# Designing a minibinder against a Campylobacter coli DUF1919 protein

The surface covered by this binder is a largely hydrophobic patch on a DUF1919 domain-containing protein from Campylobacter coli, made of an exposed strand edge and the helices on either side. All structures and binding effects described here come from computational prediction, not from experiments.

Target sequence: MISIFSNNCIAGFLYCDYKIKFLSPTINLQLTPVDFIKMCSHLDYYLSLEIKEIKVDDKVLSKFKDVGGGNNINFPVGMLGDLMIFFQHYKNINEAIEKWNYRKNRIVKKKYIIMNYINYEAYPCHKDFQEIIAMFKEVPYEKKFFYILLKI

Starting binder, 72 residues: MKKLKKRLRKLFKKHGLNVSFFDDDDDYGSFDSSSDTFVVLTMQSDDIEIQKQVAKLVIEDWFGVNPFDDDE

The predicted pose of the binder on its target:
């Protein structure tokens, strides 16, 4: 059994296609590529924290655009410490917290896949892209995959 | 890694797309997929079905054909 961590919905889709129950908390949600790298670099620390709901304001909307999101958020948004999580496919924050905690307890220790995704055109730090790859390389898990959308 | 790259190039050709790996001599400098377990690629599609197929090829390269089979 393998725990897949992803900053987009790919982990959930893969588990469904393989007909396996969800073995990680990063299901049907999004984080920015840099927040995801930070989470995975200090995974035990961040998994020890509680998710706290935040109100959608201009700062939250601006960060949602960094993941290729639109001008409106109609789903719960939470903070895991300093990391912002967009619970895009959840009805409310209570469902998101319940599923996060339940799936967190299913993590298969030391059998991780780390999958990071970036839409290069949507992410505002284009010149820092090589730095983002270098940060991802330093994530302390062996099996790491970075999918980069680059349309030009 | 050589076999994985060949399979991925074949997948992208089937969809009429290009793919680049950061361990090739390319415009992105010194970043590379320097180990069998660190893969960085660029492509011109945001289609989730293609993303899934890419991920499955990578997972199968790392863990074999039945990657989620438990030990007996």
């Amino acid at each position: 059994m393998i725990s897949i961590f992803s900053n987009n919905c790919i982990a959930g889709f893969l588990y469904c296609d393989y007909k396996i129950k969800f073995l990680s908390p990063t299901i049907n949600l999004q984080l920015t590529p840099v927040d995801f790298i930070k989470m995975c670099s200090h995974l035990d620390y961040y998994l020890s924290l509680e998710i706290k709901e935040i109100k959608v304001d201009d700062k939250v909307l601006s960060k949602f655009k960094d993941v290729g999101g639109g001008n409106n958020i109609n789903f719960p948004v939470g903070m895991l410490g300093d990391l912002m999580i967009f619970f895009q496919h959840y009805k409310n924050i209570n469902e998101a917290i319940e599923k996060w905690n339940y799936r967190k307890n299913r993590i298969v220790k030391k059998k991780y896949i780390i999958m990071n995704y970036i839409n290069y055109e949507a992410y505002p730090c284009h010149k820092d892209f090589q730095e983002i790859i270098a940060m991802f390389k330093e994530v302390p898990y062996e099996k790491k995959f970075f999918y980069i959308l680059l349309k030009i | 890694m050589k076999k994985l790259k060949k399979r991925l190039r074949k997948l992208f050709k089937k969809h009429g797309l290009n793919v680049s790996f950061f361990d090739d001599d390319d415009d992105y400098g010194s970043f590379d997929s320097s180990s069998d377990t660190f893969v960085v690629l660029t492509m011109q599609s945001d289609d989730i079905e293609i993303q899934k197929q890419v991920a499955k090829l990578v997972i199968e390269d790392w863990f074999g054909v039945n990657p989620f089979d438990d030990d007996e």

The binder's second strand pairs with target residues K144 to L150. Its second helix lies across the target's F13, L14, M115 and F145, while loops reach toward I133 and the target's N-terminus. Each variant is compared with the parent, the best design so far. Changes always refer to binder residues.

## The second helix and neighboring segments

The variant F31→I/I59→Q is predicted to bind more weakly than the starting design. Loop residue 31 loses the target's Q130 and I133, and in the helix, glutamine keeps target I113 but not M115. Either the lost ring or a polar amide in a nonpolar site could be responsible.

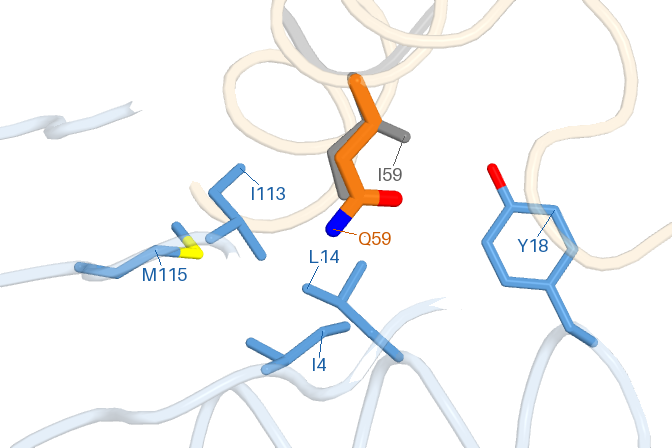
I59→Q near target I113 and M115, with the old side chain gray, the new one orange and target residues blue. Dashes in these pictures mark polar contacts in a single prediction; a bond that most other predictions lack is treated as absent in the text.

With L41→M/K52→M, predicted affinity holds steady. Strand residue 41 keeps its backbone hydrogen bonds and its contact with target F145. M52 still meets the target's I10, F13 and D17 but cannot form lysine's salt bridge to D17, suggesting that this charge pair is dispensable.

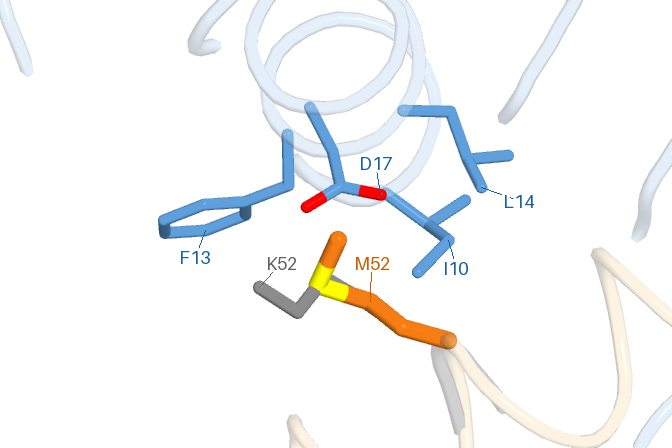
K52→M beside target I10, F13, L14 and D17.

D70→N is predicted to be neutral. This tail residue lets go of target M1, a peripheral contact that apparently contributes little.

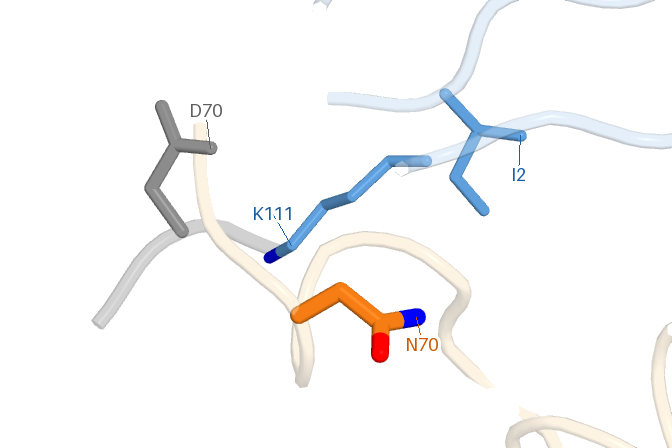
D70→N near target I2 and K111, with the old binder laid onto the new pose.

V58→L also leaves predicted affinity about the same. Both side chains rest against target F145 from the helix, so the extra carbon finds no new partner.

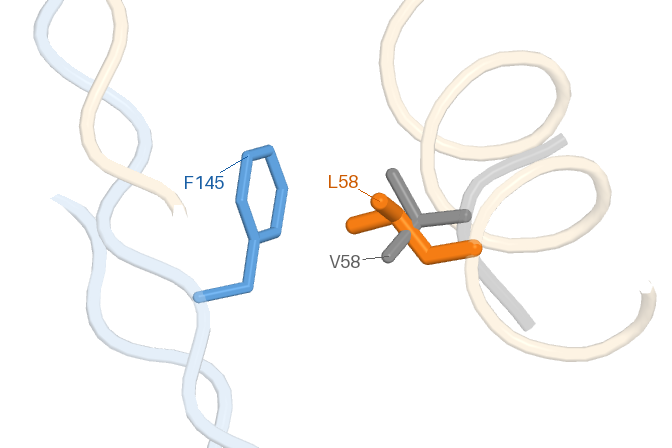
V58→L beside target F145.

Y28→W/A55→I performs like the parent in silico. Loop residue 28 loses its backbone hydrogen bond to target Q130, while helix residue 55 adds I10 to its target partners L14 and M115. The effects may be small or may cancel.

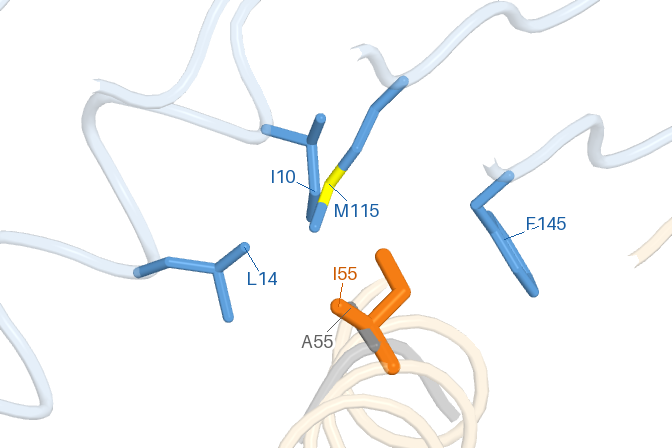
A55→I among target I10, L14, M115 and F145.

## The paired strand and its exit loop

For L41→I/F63→Y, predicted binding is essentially unchanged. I41 preserves the strand pairing and the contact with target F145, and Y63, on the helix, lies against the target's I2, I113 and K143 as phenylalanine does. Both sites seem to accept conservative replacements.

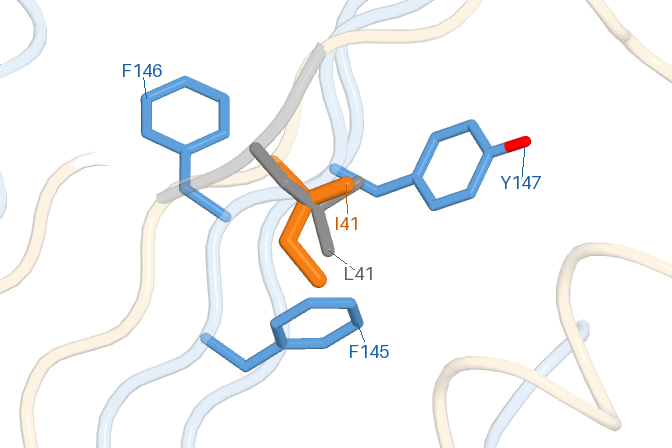
L41→I beside target F145, F146 and Y147.

Predicted affinity rises with V39→L, and this variant becomes the parent. Like valine, leucine makes backbone hydrogen bonds to target K144 and F146 and touches F145. Its longer side chain may fit that ring better, though unchanged partners leave the cause uncertain. Farther away, the binder's P67 moves from target Y18 to I2 and gains a backbone hydrogen bond to M1.

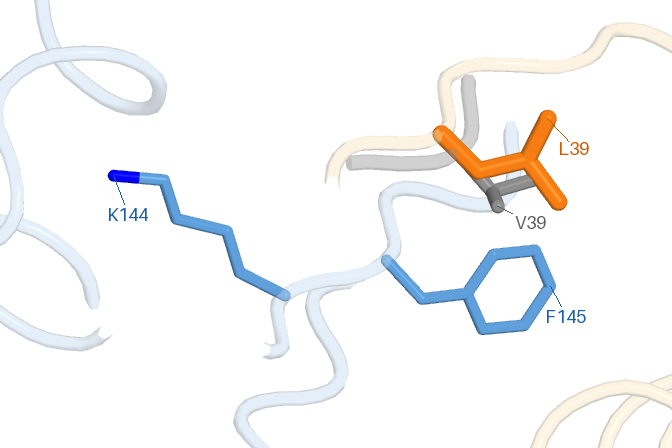
V39→L beside target K144 and F145.

S45→T is predicted to be neutral. In the loop after the strand, serine only grazes the target's Y147 and L149, whereas residue 45 now makes a backbone hydrogen bond to Y147. That bond brings no evident benefit.

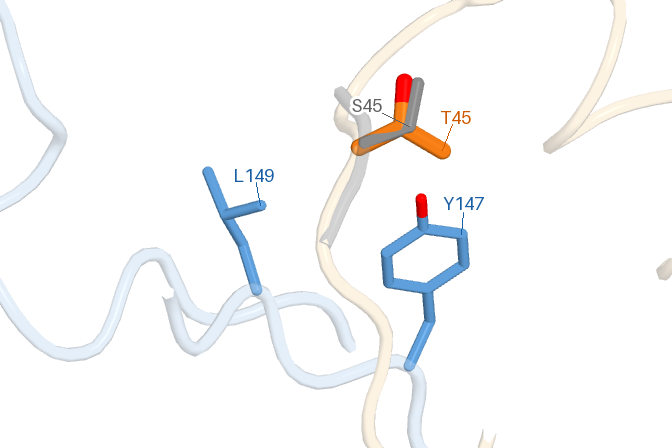
S45→T near target Y147 and L149.

## The middle of the helix

A55→Y/D71→A underperforms the parent in silico. Tyrosine keeps the target's L14 and M115 and adds I10, F145 and Y147, while tail residue 71 has no lasting target contact in either form. More contacts need not mean a better fit: the ring may crowd a site that tolerates isoleucine, although the tail change cannot be excluded.

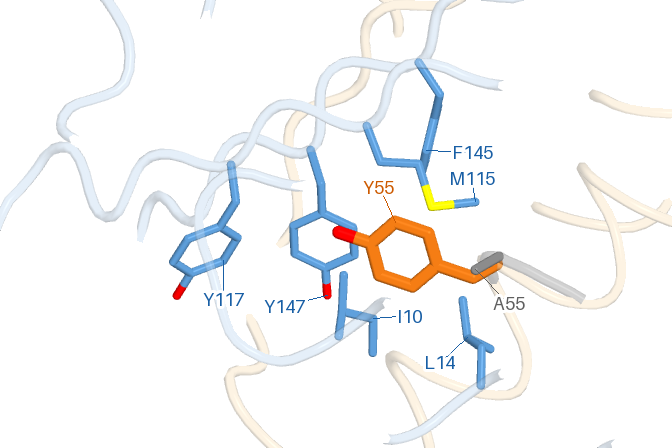
A55→Y among target I10, L14, M115, Y117, F145 and Y147.

D24→E/I59→L makes no appreciable difference to predicted affinity. Neither acid at loop position 24 engages the target consistently. L59 retains target Y18 and M115 and adds I113, preserving the site's aliphatic character.

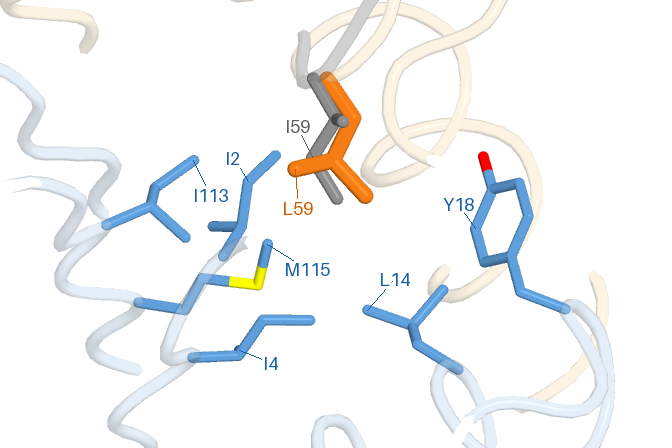
I59→L among target I2, I4, L14, Y18, I113 and M115.

## Aromatic residues around the strand

Predicted affinity falls sharply with F38→D/I59→V. On the strand, F38 lies against the target's F136, K137 and K144; aspartate forms a salt bridge with K137 and keeps K144 but loses F136. The shorter V59 loses target Y18 and only brushes I113 and M115. The new charge pair apparently cannot make up for nonpolar contact lost at both sites.

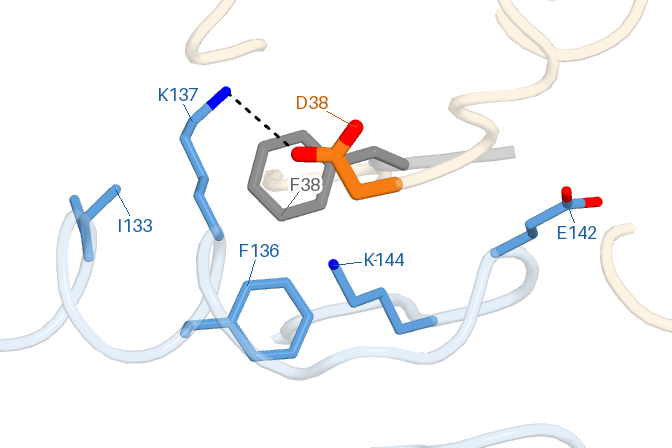
F38→D near target I133, F136, K137, E142 and K144.

F22→Y is predicted to bind about as tightly as the parent. This loop residue keeps target I133 but gives up F129 and I148, so it seems not to need those latter contacts.

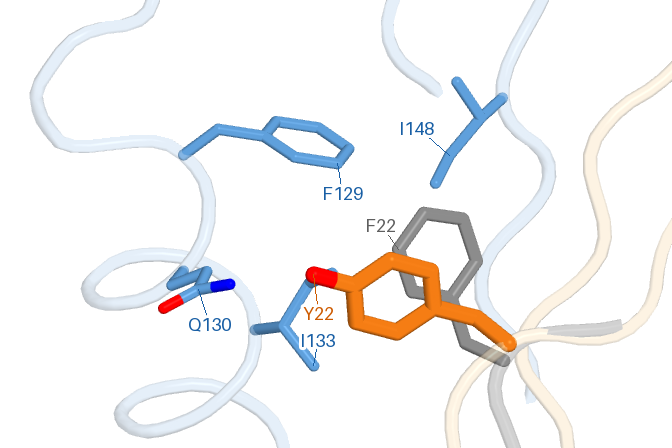
F22→Y near target F129, Q130, I133 and I148.

F22→M/V58→H is predicted to be strongly deleterious. M22 retains only glancing contact with target Q130 and I133. H58 keeps target F145 and hydrogen-bonds to Y147, but the binder's L39 loses F145, and both T37 and L39 lose their backbone bonds to target K144. A polar ring at 58 may disturb the strand pairing, though its effect cannot be separated from that of M22.

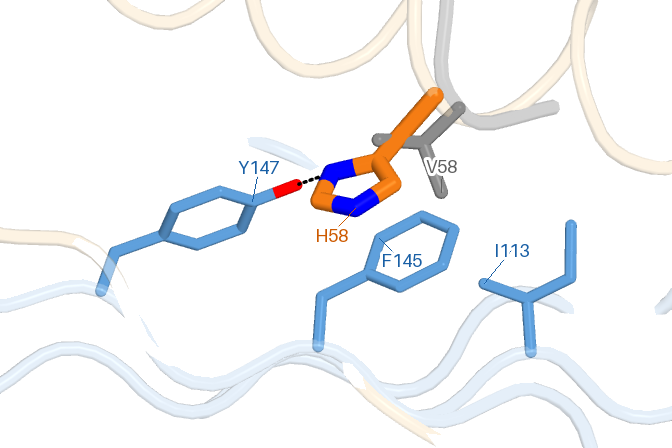
V58→H beside target I113, F145 and Y147.

K52→L/W62→Y is predicted to bind more weakly. L52 gives up the salt bridge to target D17 and adds contact with I10. On the same helix, W62 spans the target's I113, K143, K144 and F145, whereas tyrosine holds none of them. Since the methionine variant tolerates losing the salt bridge, removal of the broad indole is the likelier cause.

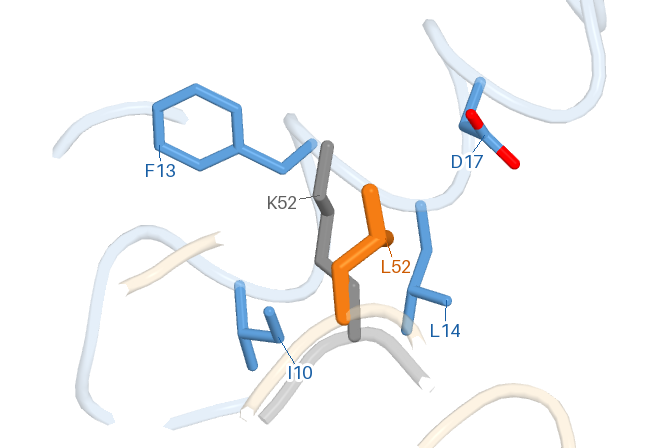
K52→L beside target I10, F13, L14 and D17.

With L39→N/W62→E, predicted affinity drops steeply. N39 loses target F145 and the backbone bond to K144. E62 forms a salt bridge with target K143 but abandons tryptophan's other partners, and the binder's T37 also unpairs from K144. Together, these polar replacements probably uncover the target's F145 and loosen this end of the strand.

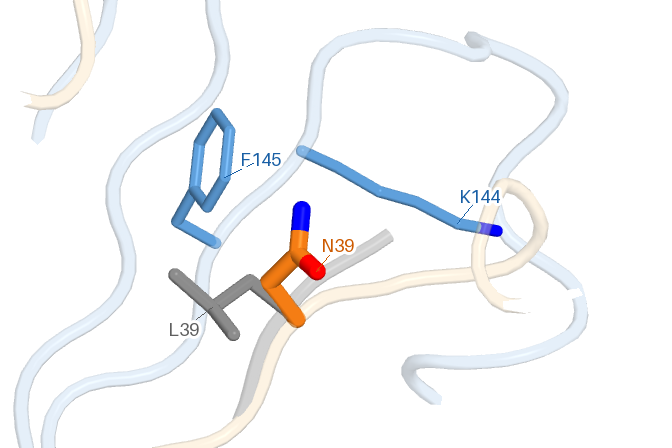
L39→N beside target K144 and F145.

F22→I/F38→I underperforms in silico. Of their former target partners, I22 keeps only I133 and I38 only K144. Because F22→Y narrows its contacts similarly without penalty, suspicion falls on position 38, where isoleucine is hydrophobic but does not reach target F136 or K137.

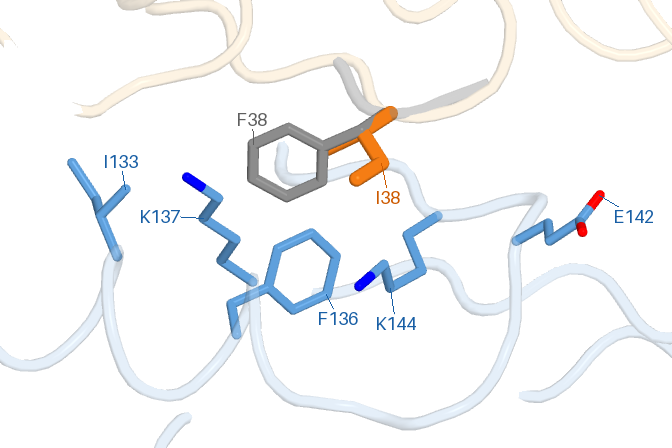
F38→I near target I133, F136, K137, E142 and K144.

## The center of the strand

L41→K/Q51→R is predicted to be deleterious. On the helix, R51 keeps target Y147 and adds Y117. K41 leaves the target's F145 and Y147 for L150 and loses its backbone bonds to F146 and I148, while the binder's V40 now pairs with I148. This suggests that the strand slips out of register, perhaps to keep a charge away from the aromatic surface.

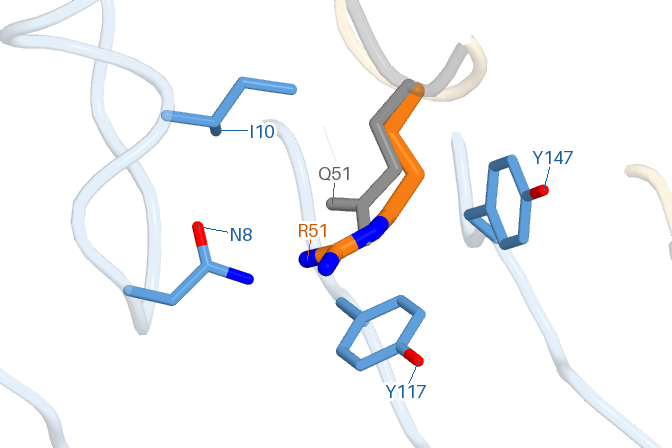
Q51→R near target N8, I10, Y117 and Y147.

L41→A/T42→F outperforms the parent in silico and replaces it. Alanine gives up side-chain contact with target F145 and Y147 but preserves the backbone pairing, and the binder's M43 now reaches F145. On the strand's opposite face, F42 keeps threonine's contact with target I148 and adds F129. The ring plausibly fills nonpolar space there, but neither change is tested alone.

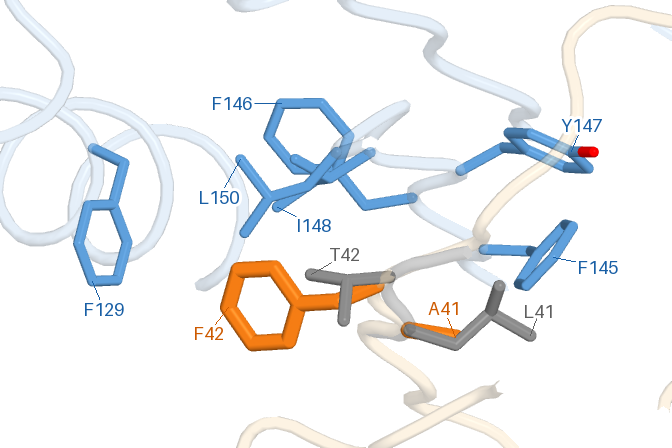
L41→A/T42→F among target F129, F145, F146, Y147, I148 and L150.

## What the target wants from a binder

The best design overall carries V39→L/L41→A/T42→F. It is predicted to bind far more tightly than the starting design, with a confidently modelled interface.

Final binder: MKKLKKRLRKLFKKHGLNVSFFDDDDDYGSFDSSSDTFLVAFMQSDDIEIQKQVAKLVIEDWFGVNPFDDDE

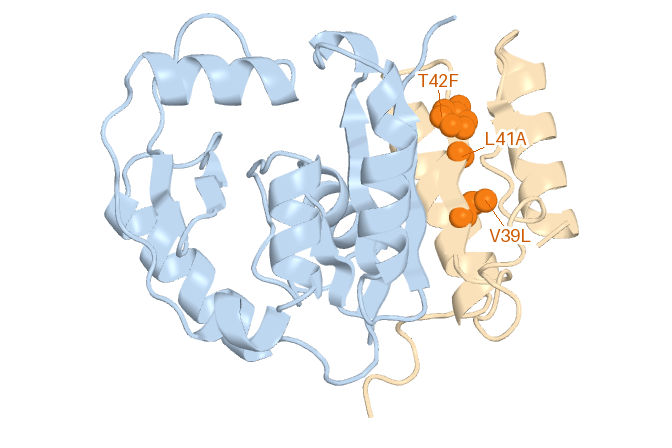
The final complex, with the target pale blue, the binder pale orange and side chains that differ from the start as orange spheres.

The predictions favor a binder strand, residues 37 to 43, paired in register with target K144 to L150 and nonpolar on both faces. On one face, they favor F38 against target F136 and K137, and F42, in combination with A41, against F129 and I148. On the other, they favor leucine over valine at 39, beside target F145. Position 41 accepts nonpolar side chains of several sizes.

On the binder's helix, the predictions favor tryptophan at 62, alanine or isoleucine at 55, valine or leucine at 58, and isoleucine or leucine at 59. Positions 22 and 63 accept either phenylalanine or tyrosine, and the charges at 52 and 70 appear optional.

The apparent things to avoid, all inferred from paired changes, are polar or charged side chains at 38, 39, 41, 58, 59 and 62, a large ring at 55, and smaller replacements for F38 or W62. In these predictions, a new salt bridge or hydrogen bond does not compensate for lost hydrophobic contact and disrupted strand pairing.